# Minibinder edits at an exposed strand of a tick esterase

An exposed β-strand flanked by helices poses a double chemical problem: a binder must satisfy polar backbone groups while fitting a partly nonpolar surface of side chains. Here the target was an SGNH hydrolase-type esterase domain-containing protein from Rhipicephalus microplus, and the binder had 73 residues. All structures and outcomes came from computational prediction, so real binding may differ.

Target sequence: MEDRSLVVVMGGVIDVLQGRGGGFAKQIAKGITELRATSEDVQIAVCTVPEVQKQGVHVERAVVTANRELWTLGKTMKFEVVNLNRNLVHAGRNRAFVSDGIHFSNRLAEHVGHRLAARTVAFLGGGQTFKKKAD

Starting binder: MFSIFVYFAARKGNNYALVYLESDDDKAKFYLVKLDKNGKISEEKEFDRSVDVSDLSKVLKVMLSIVADYLKQ

Folding the sequences together gives this model.
Amino acid sequence: MEDRSLVVVMGGVIDVLQGRGGGFAKQIAKGITELRATSEDVQIAVCTVPEVQKQGVHVERAVVTANRELWTLGKTMKFEVVNLNRNLVHAGRNRAFVSDGIHFSNRLAEHVGHRLAARTVAFLGGGQTFKKKAD
Amino acid sequence: MFSIFVYFAARKGNNYALVYLESDDDKAKFYLVKLDKNGKISEEKEFDRSVDVSDLSKVLKVMLSIVADYLKQ
Repeated sequence: MEDRSLVVVMGGVIDVLQGRGGGFAKQIAKGITELRATSEDVQIAVCTVPEVQKQGVHVERAVVTANRELWTLGKTMKFEVVNLNRNLVHAGRNRAFVSDGIHFSNRLAEHVGHRLAARTVAFLGGGQTFKKKAD
Repeated sequence: MFSIFVYFAARKGNNYALVYLESDDDKAKFYLVKLDKNGKISEEKEFDRSVDVSDLSKVLKVMLSIVADYLKQ
């Protein structure tokens, strides 16, 4: 069995809320480039920015734009993009966030955590191994 | 506050490790959790590092160094 490493990156929502969403994909590209310069066999997965609610149309558009750029970057730089917005659908969009529209409800957090843990276990190849949750 | 959440999951033989970031003050705390084959925690270590937690490149470098030291034994 070979040694394996996986990095999972989640973020970008605060950057978008503060008007810096246009720089999100660039920060991801820089981080991955520098990581790969020091490690050749780390698998990389980057989560989409969550489609937060009640923040206005400018935020909604900025999230869509940031995610479009991220998907394009994943293809050009060859990393996996994990679409967390599918988890919003499965949790029910009206139950996905707490009243502020930004923080995950317990239901969404559970769905996202279970998905990421399952992905990580599958990557590491341990069929009976511990399921881990990453928030 | 912290705009990026990152974790590393690594396997060495039948041993599994998770490195993740937690920050509460002006210093980042990184945790290495070692798991055995059955998912039981066999070791847990804490690392204090002075790193700008909003800078993904620096965070990843710290986490990679922790993982690399673990994998070297």

In the starting model, the binder's first strand paired with the target strand running from Arg4 to Met10, and its helix lay against the target helix bearing Ile28 and Leu35. All edits were in the binder.

## Trial 1

Ile4Phe/Phe5Gln/Arg11Lys/Leu64Lys gave a predicted gain over the start and became the best design so far. Binder Ile4 had only grazed the target, whereas Phe4 nestled against target Val9, Phe24, Gln27 and Ile28, a largely nonpolar patch suited to a ring. Gln5 kept the backbone pairing with target Met10 and added a hydrogen bond to target Asp135. Lys11 stayed paired with target Arg4 but lost arginine's hydrogen bond to the target Leu124 backbone. Lys64 replaced leucine's nonpolar contact with hydrogen bonds to target Thr38 and Ser39. No edit could be credited alone.

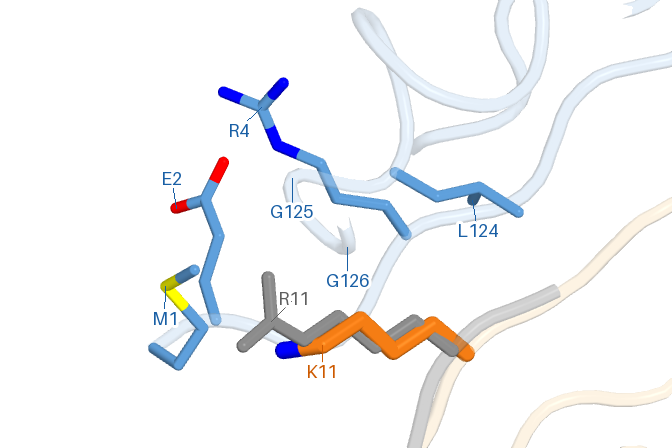
Arg11Lys near target Arg4 and Leu124, with the old side chain gray, the new one orange and target residues blue. Here and below, any dashes link polar atoms that lie close in one sampled model; some don't hold up in repeat predictions, and the text doesn't count them.

## Trial 2

Ser3Leu/Val6Trp/Ala9Gln/Lys64Arg ranked far below the best design so far. The binder shifted, losing the hydrogen bond from Ser3 to target Asp15, the contact of Val6 with target Val9, and the pairing of Ala9 with target Leu6. Arg64 still bonded to target Thr38, so disruption along the strand seemed the likelier cause.

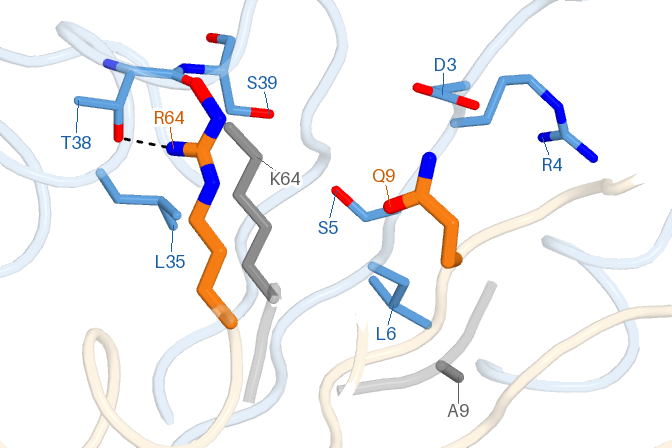
Lys64Arg and Ala9Gln with target Leu6, Thr38 and Ser39.

## Trial 3

Phe4Lys/Gln5Leu/Asn38Gln/Ser57Arg produced a large predicted loss, and the binder could not be placed reliably. Putting a charge where Phe4 had covered target Val9 and Ile28 was a plausible cause. The edits also removed the side chains that had hydrogen-bonded to target Asp135 and Glu34.

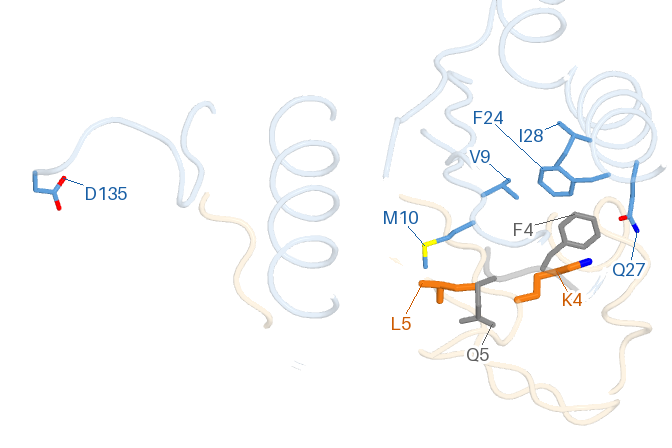
Phe4Lys and Gln5Leu with target Val9, Met10, Phe24 and Asp135.

## Trial 4

Met1Pro left the ranking essentially unchanged and was not kept. Proline preserved the backbone hydrogen bond to target Arg20 and also rested against that residue, without evident benefit.

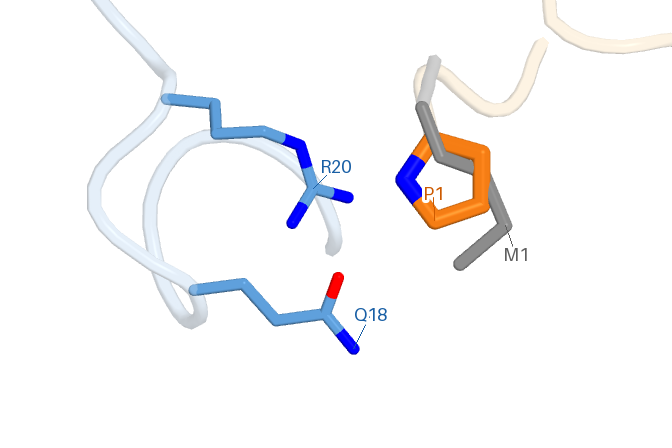
Met1Pro beside target Gln18 and Arg20.

## Trial 5

Gln5Lys/Tyr16Gln/Leu56His was predicted to destabilize the complex severely, leaving no dependable binding arrangement. Binder Leu56 had sat against target Val9, Ile28 and Gly31, and Tyr16 against target Leu124. More polar replacements probably suited these surfaces poorly, although Lys5 may also have contributed.

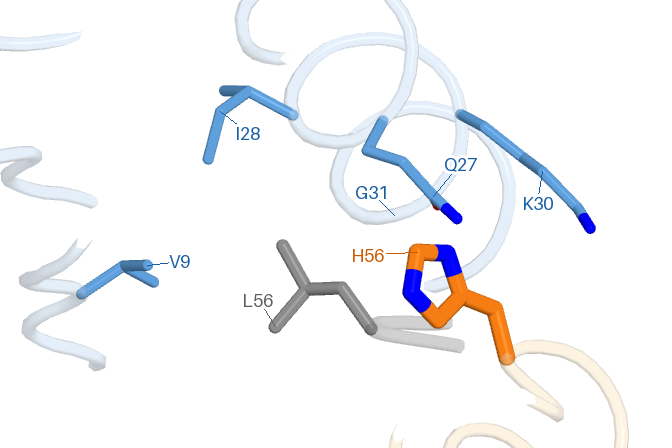
Leu56His, overlaid on the earlier design's pose, with target Val9, Ile28 and Gly31.

## Trial 6

Leu35Asn made no appreciable difference and was set aside. Binder Leu35 had no persistent target contact, and asparagine only brushed target Phe130. Binder residues 1 and 2 lost contacts with target Arg20, Asp15 and Gly23, suggesting that these were dispensable.

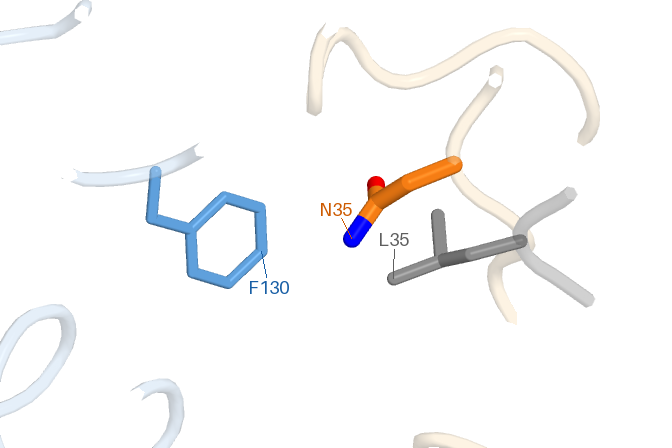
Leu35Asn near target Phe130.

## Trial 7

Ala10Glu/Lys11Asn/Lys64Leu ranked much lower, with no trustworthy model of the complex. Leucine could not reproduce the hydrogen bonds of Lys64, but the starting design had accommodated it. Suspicion therefore also fell on the strand, where Ala10 had touched target Ser5 and Lys11 had paired with target Arg4.

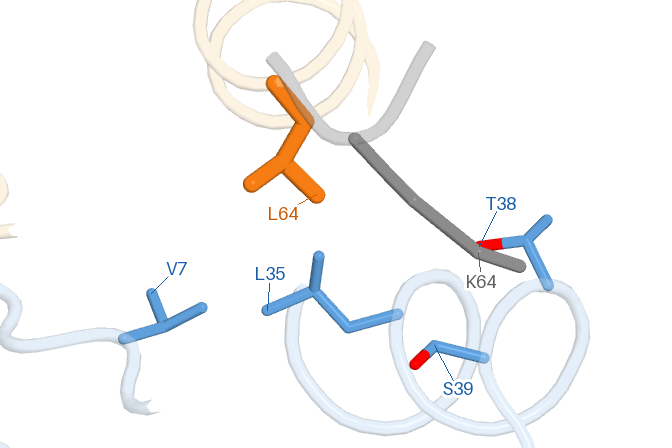
Lys64Leu with target Leu35, Thr38 and Ser39.

## Trial 8

Lys61Pro was predicted to be neutral and was not adopted. The salt bridge from binder Lys61 to target Glu34 disappeared, as did the hydrogen bond from binder Ser57. Proline also tends to strain helices, and the contacts did not explain its tolerance here.

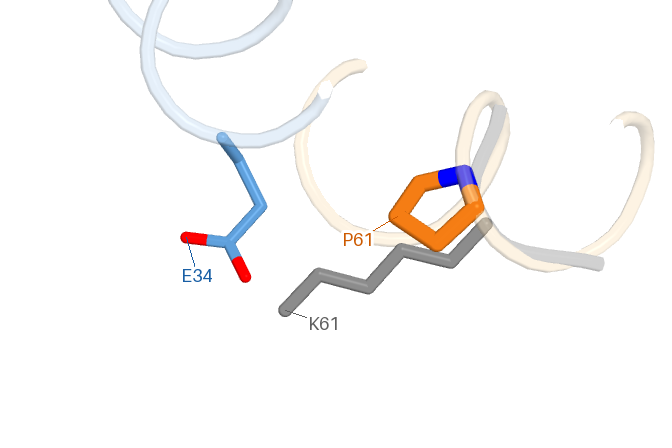
Lys61Pro beside target Glu34.

## Trial 9

Asp55Gln ranked level with the best design so far, which stood. Glutamine gave up the salt bridge to target Lys30 and barely reached the target. Water competes for exposed charges, which may explain why that pair mattered little.

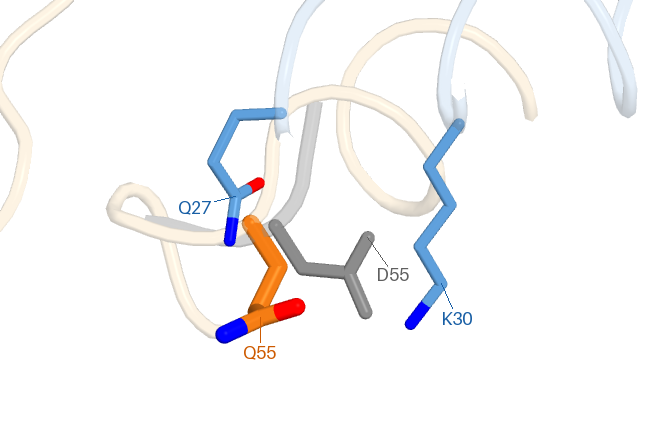
Asp55Gln near target Gln27 and Lys30.

## Trial 10

Asn38Leu brought neither a predicted gain nor a loss and was dropped. This binder loop position had only skimmed target Gln128, and leucine found no lasting partner for its nonpolar side chain.

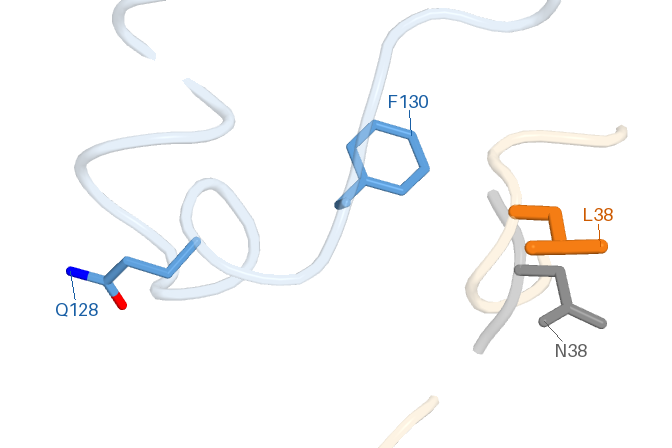
Asn38Leu near target Gln128 and Phe130.

## Trial 11

Met1Asp had little effect on the ranking and was not retained. The backbone hydrogen bond to target Arg20 vanished, along with several contacts of binder Phe2, again suggesting that the binder's tip contributed little.

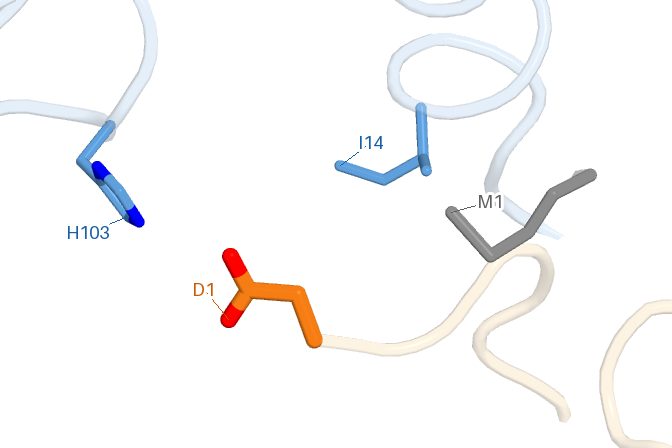
Met1Asp with target Ile14 and His103, the old binder overlaid on the new pose.

## Trial 12

Glu44Leu also left the ranking about where it was and went no further. Neither side chain engaged the target consistently from the binder's fourth strand, so the exchange had little to act on.

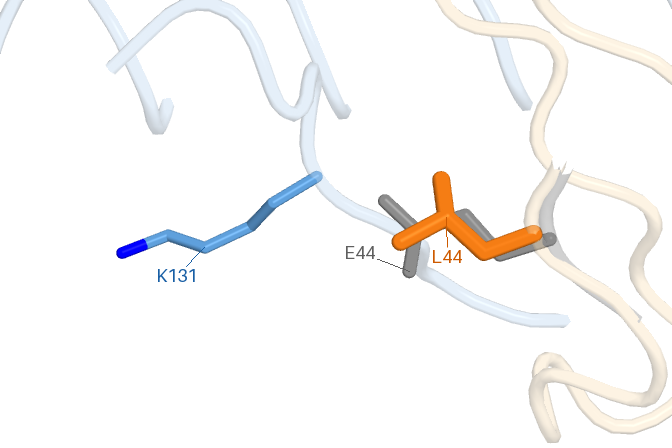
Glu44Leu with target Lys131.

## Trial 13

Phe4Tyr/Tyr7Arg/Glu44Asp/Lys64Glu yielded no net predicted change and was not carried forward. Tyr4 kept a ring against target Val9 and Phe24 and added hydrogen bonds to target Asp15 and Gln27. Arg7 retained only the backbone pairing with target Val8, and Asp44 stayed clear of the interface. Glu64 bonded to target Thr38 and Ser39 despite its reversed charge, consistent with hydroxyl groups both donating and accepting hydrogen bonds.

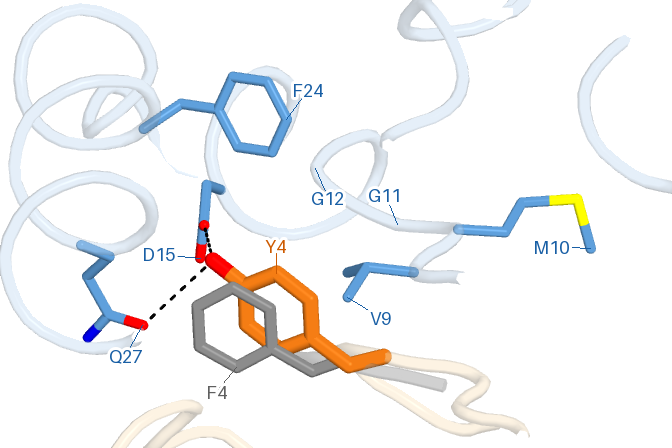
Phe4Tyr with target Val9, Asp15, Phe24 and Gln27.

## Trial 14

Gln5Gly/Ala10Val/Leu56Ile/Leu60Asp caused a large predicted loss and displaced the binder. Ile56 lost leucine's contact with target Ile28, while Asp60 lost target Val7 and Gly31 and placed a charge against target Leu35. Gly5 kept only its backbone pairing, and Val10 still touched target Ser5. Poorer nonpolar packing by the helix was a likely, though not isolated, cause.

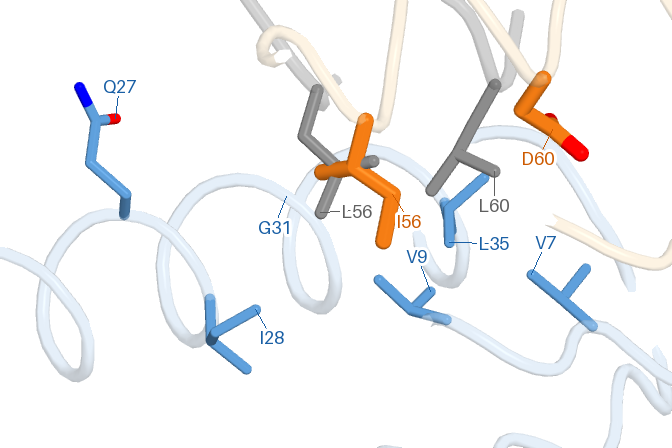
Leu56Ile and Leu60Asp with target Val7, Val9, Ile28 and Leu35.

## Trial 15

Tyr7Phe ranked on a par with the best design so far and did not replace it. Removing the hydroxyl eliminated hydrogen bonds to target Thr120 and the target Leu116 backbone, while pairing and packing with target Val8 remained. The hydroxyl thus appeared unnecessary.

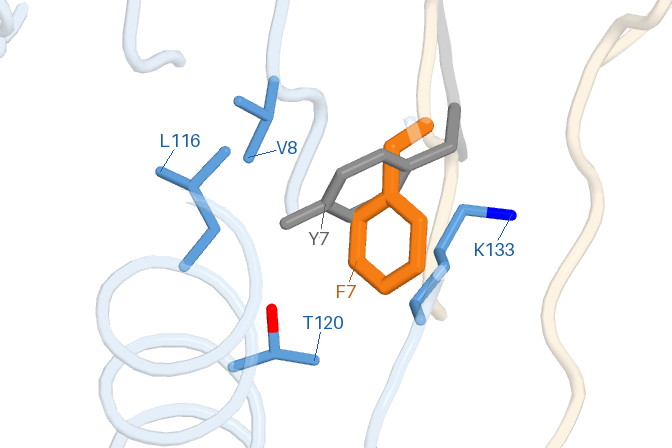
Tyr7Phe with target Val8, Leu116 and Thr120.

## Trial 16

Met1Gln/Tyr7Phe/Ala9Phe/Ser57Ala was neutral overall in the prediction and was not kept. Phe9 added packing against target Leu6, Thr120 and Phe123, and Phe7 now touched target Lys132 and Ala134. Gln1 and Ala57 lost hydrogen bonds to target Arg20 and Glu34, respectively. Gains and losses may have cancelled.

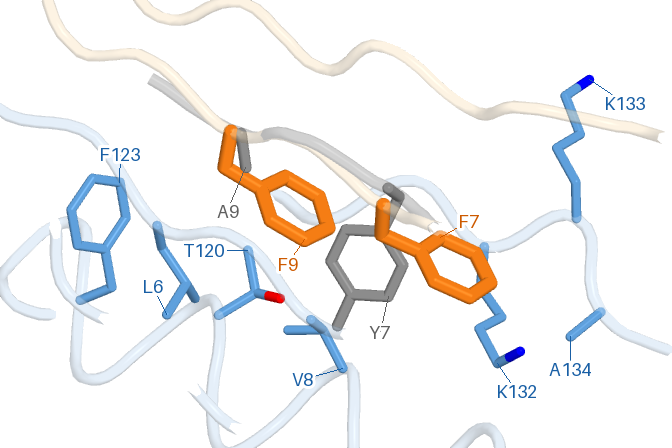
Tyr7Phe and Ala9Phe with target Leu6, Val8, Thr120 and Phe123.

## Trial 17

Ala10Ile/Lys11Ala/Leu35Asn scarcely moved the ranking and was set aside. Ile10 loosened the contact with target Ser5, and Asn35 had no stable partner. Ala11 touched target Phe123 instead of Leu124 but remained paired with target Arg4, suggesting that the backbone mattered more here than the side chain.

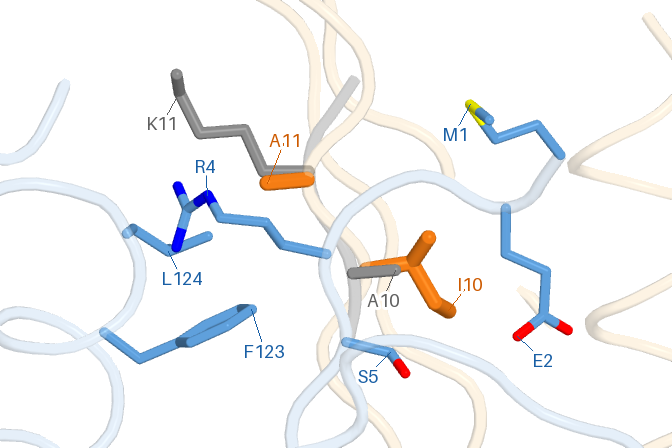
Lys11Ala and Ala10Ile with target Arg4, Ser5, Phe123 and Leu124.

## Trial 18

Tyr7Gln/Lys12Arg/Ala68Asp ranked higher and became the best design so far. Gln7 gave up tyrosine's side-chain contacts but stayed paired with target Val8. Arg12 kept lysine's contact with target Asp3 and added hydrogen bonds to target Ser5 and the target Arg4 backbone, as its guanidinium group is well equipped to do. Position 68 remained off the interface. Arg12 offered the clearest explanation, but was not tested alone.

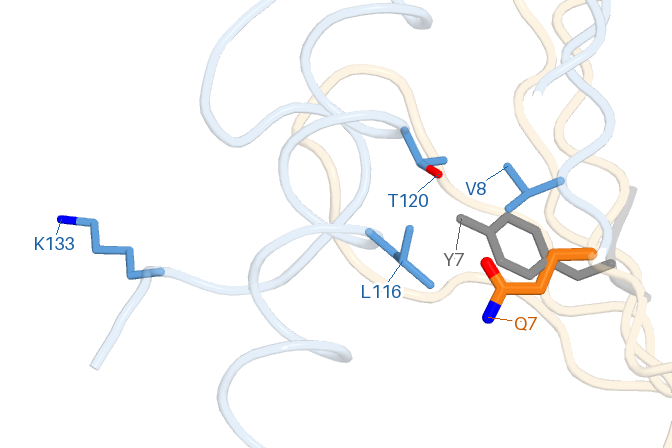
Tyr7Gln with target Val8, Leu116 and Thr120.

## Trial 19

Ala9Trp was predicted to stabilize the complex further and was retained. Alanine had paired with target Leu6 and touched target Leu124. Tryptophan preserved both and packed against target Leu6, Thr120 and Phe123, so the gain probably came from covering this largely nonpolar surface. Phenylalanine had reached the same patch in trial 16 without a net gain, but its smaller ring had come with other edits and a tyrosine-like neighbor at position 7.

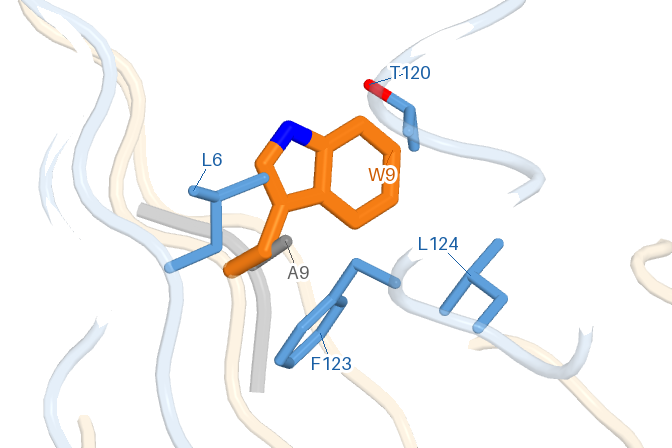
Ala9Trp with target Leu6, Thr120, Phe123 and Leu124.

## What the predictions favor

The best design overall combined the edits of trials 1, 18 and 19. It ranked far above the start, and its interface was modelled with confidence.

Final binder: MFSFQVQFWAKRGNNYALVYLESDDDKAKFYLVKLDKNGKISEEKEFDRSVDVSDLSKVLKVMKSIVDDYLKQ

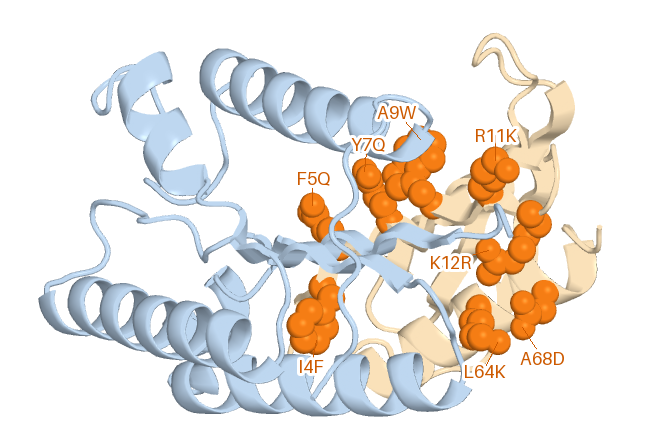
The final complex, with the target pale blue, the binder pale orange and side chains that differ from the start as orange spheres.

The predictions favored continuous backbone pairing of binder positions 5, 7, 9 and 11 with target Met10, Val8, Leu6 and Arg4. Around this ladder, they favored tryptophan at position 9 against target Leu6, Thr120, Phe123 and Leu124, the only gain traced to a single edit. Combined edits suggested an aromatic ring at position 4 against target Val9 and Phe24, and leucines at 56 and 60 against the target's Val7, Val9, Ile28 and Leu35.

At the margins, the higher-ranking designs carried hydrogen-bonding side chains: arginine at binder position 12 near target Ser5, and lysine at 64 near target Thr38, where glutamate was also tolerated. Positions 1, 7, 35, 38 and 44 accepted varied side chains, and the salt bridges from 55 and 61 were individually dispensable. The changes to avoid, each seen only in combination, were charged or polar replacements at the nonpolar anchors 4, 56 and 60, and strand edits that broke the backbone pairing.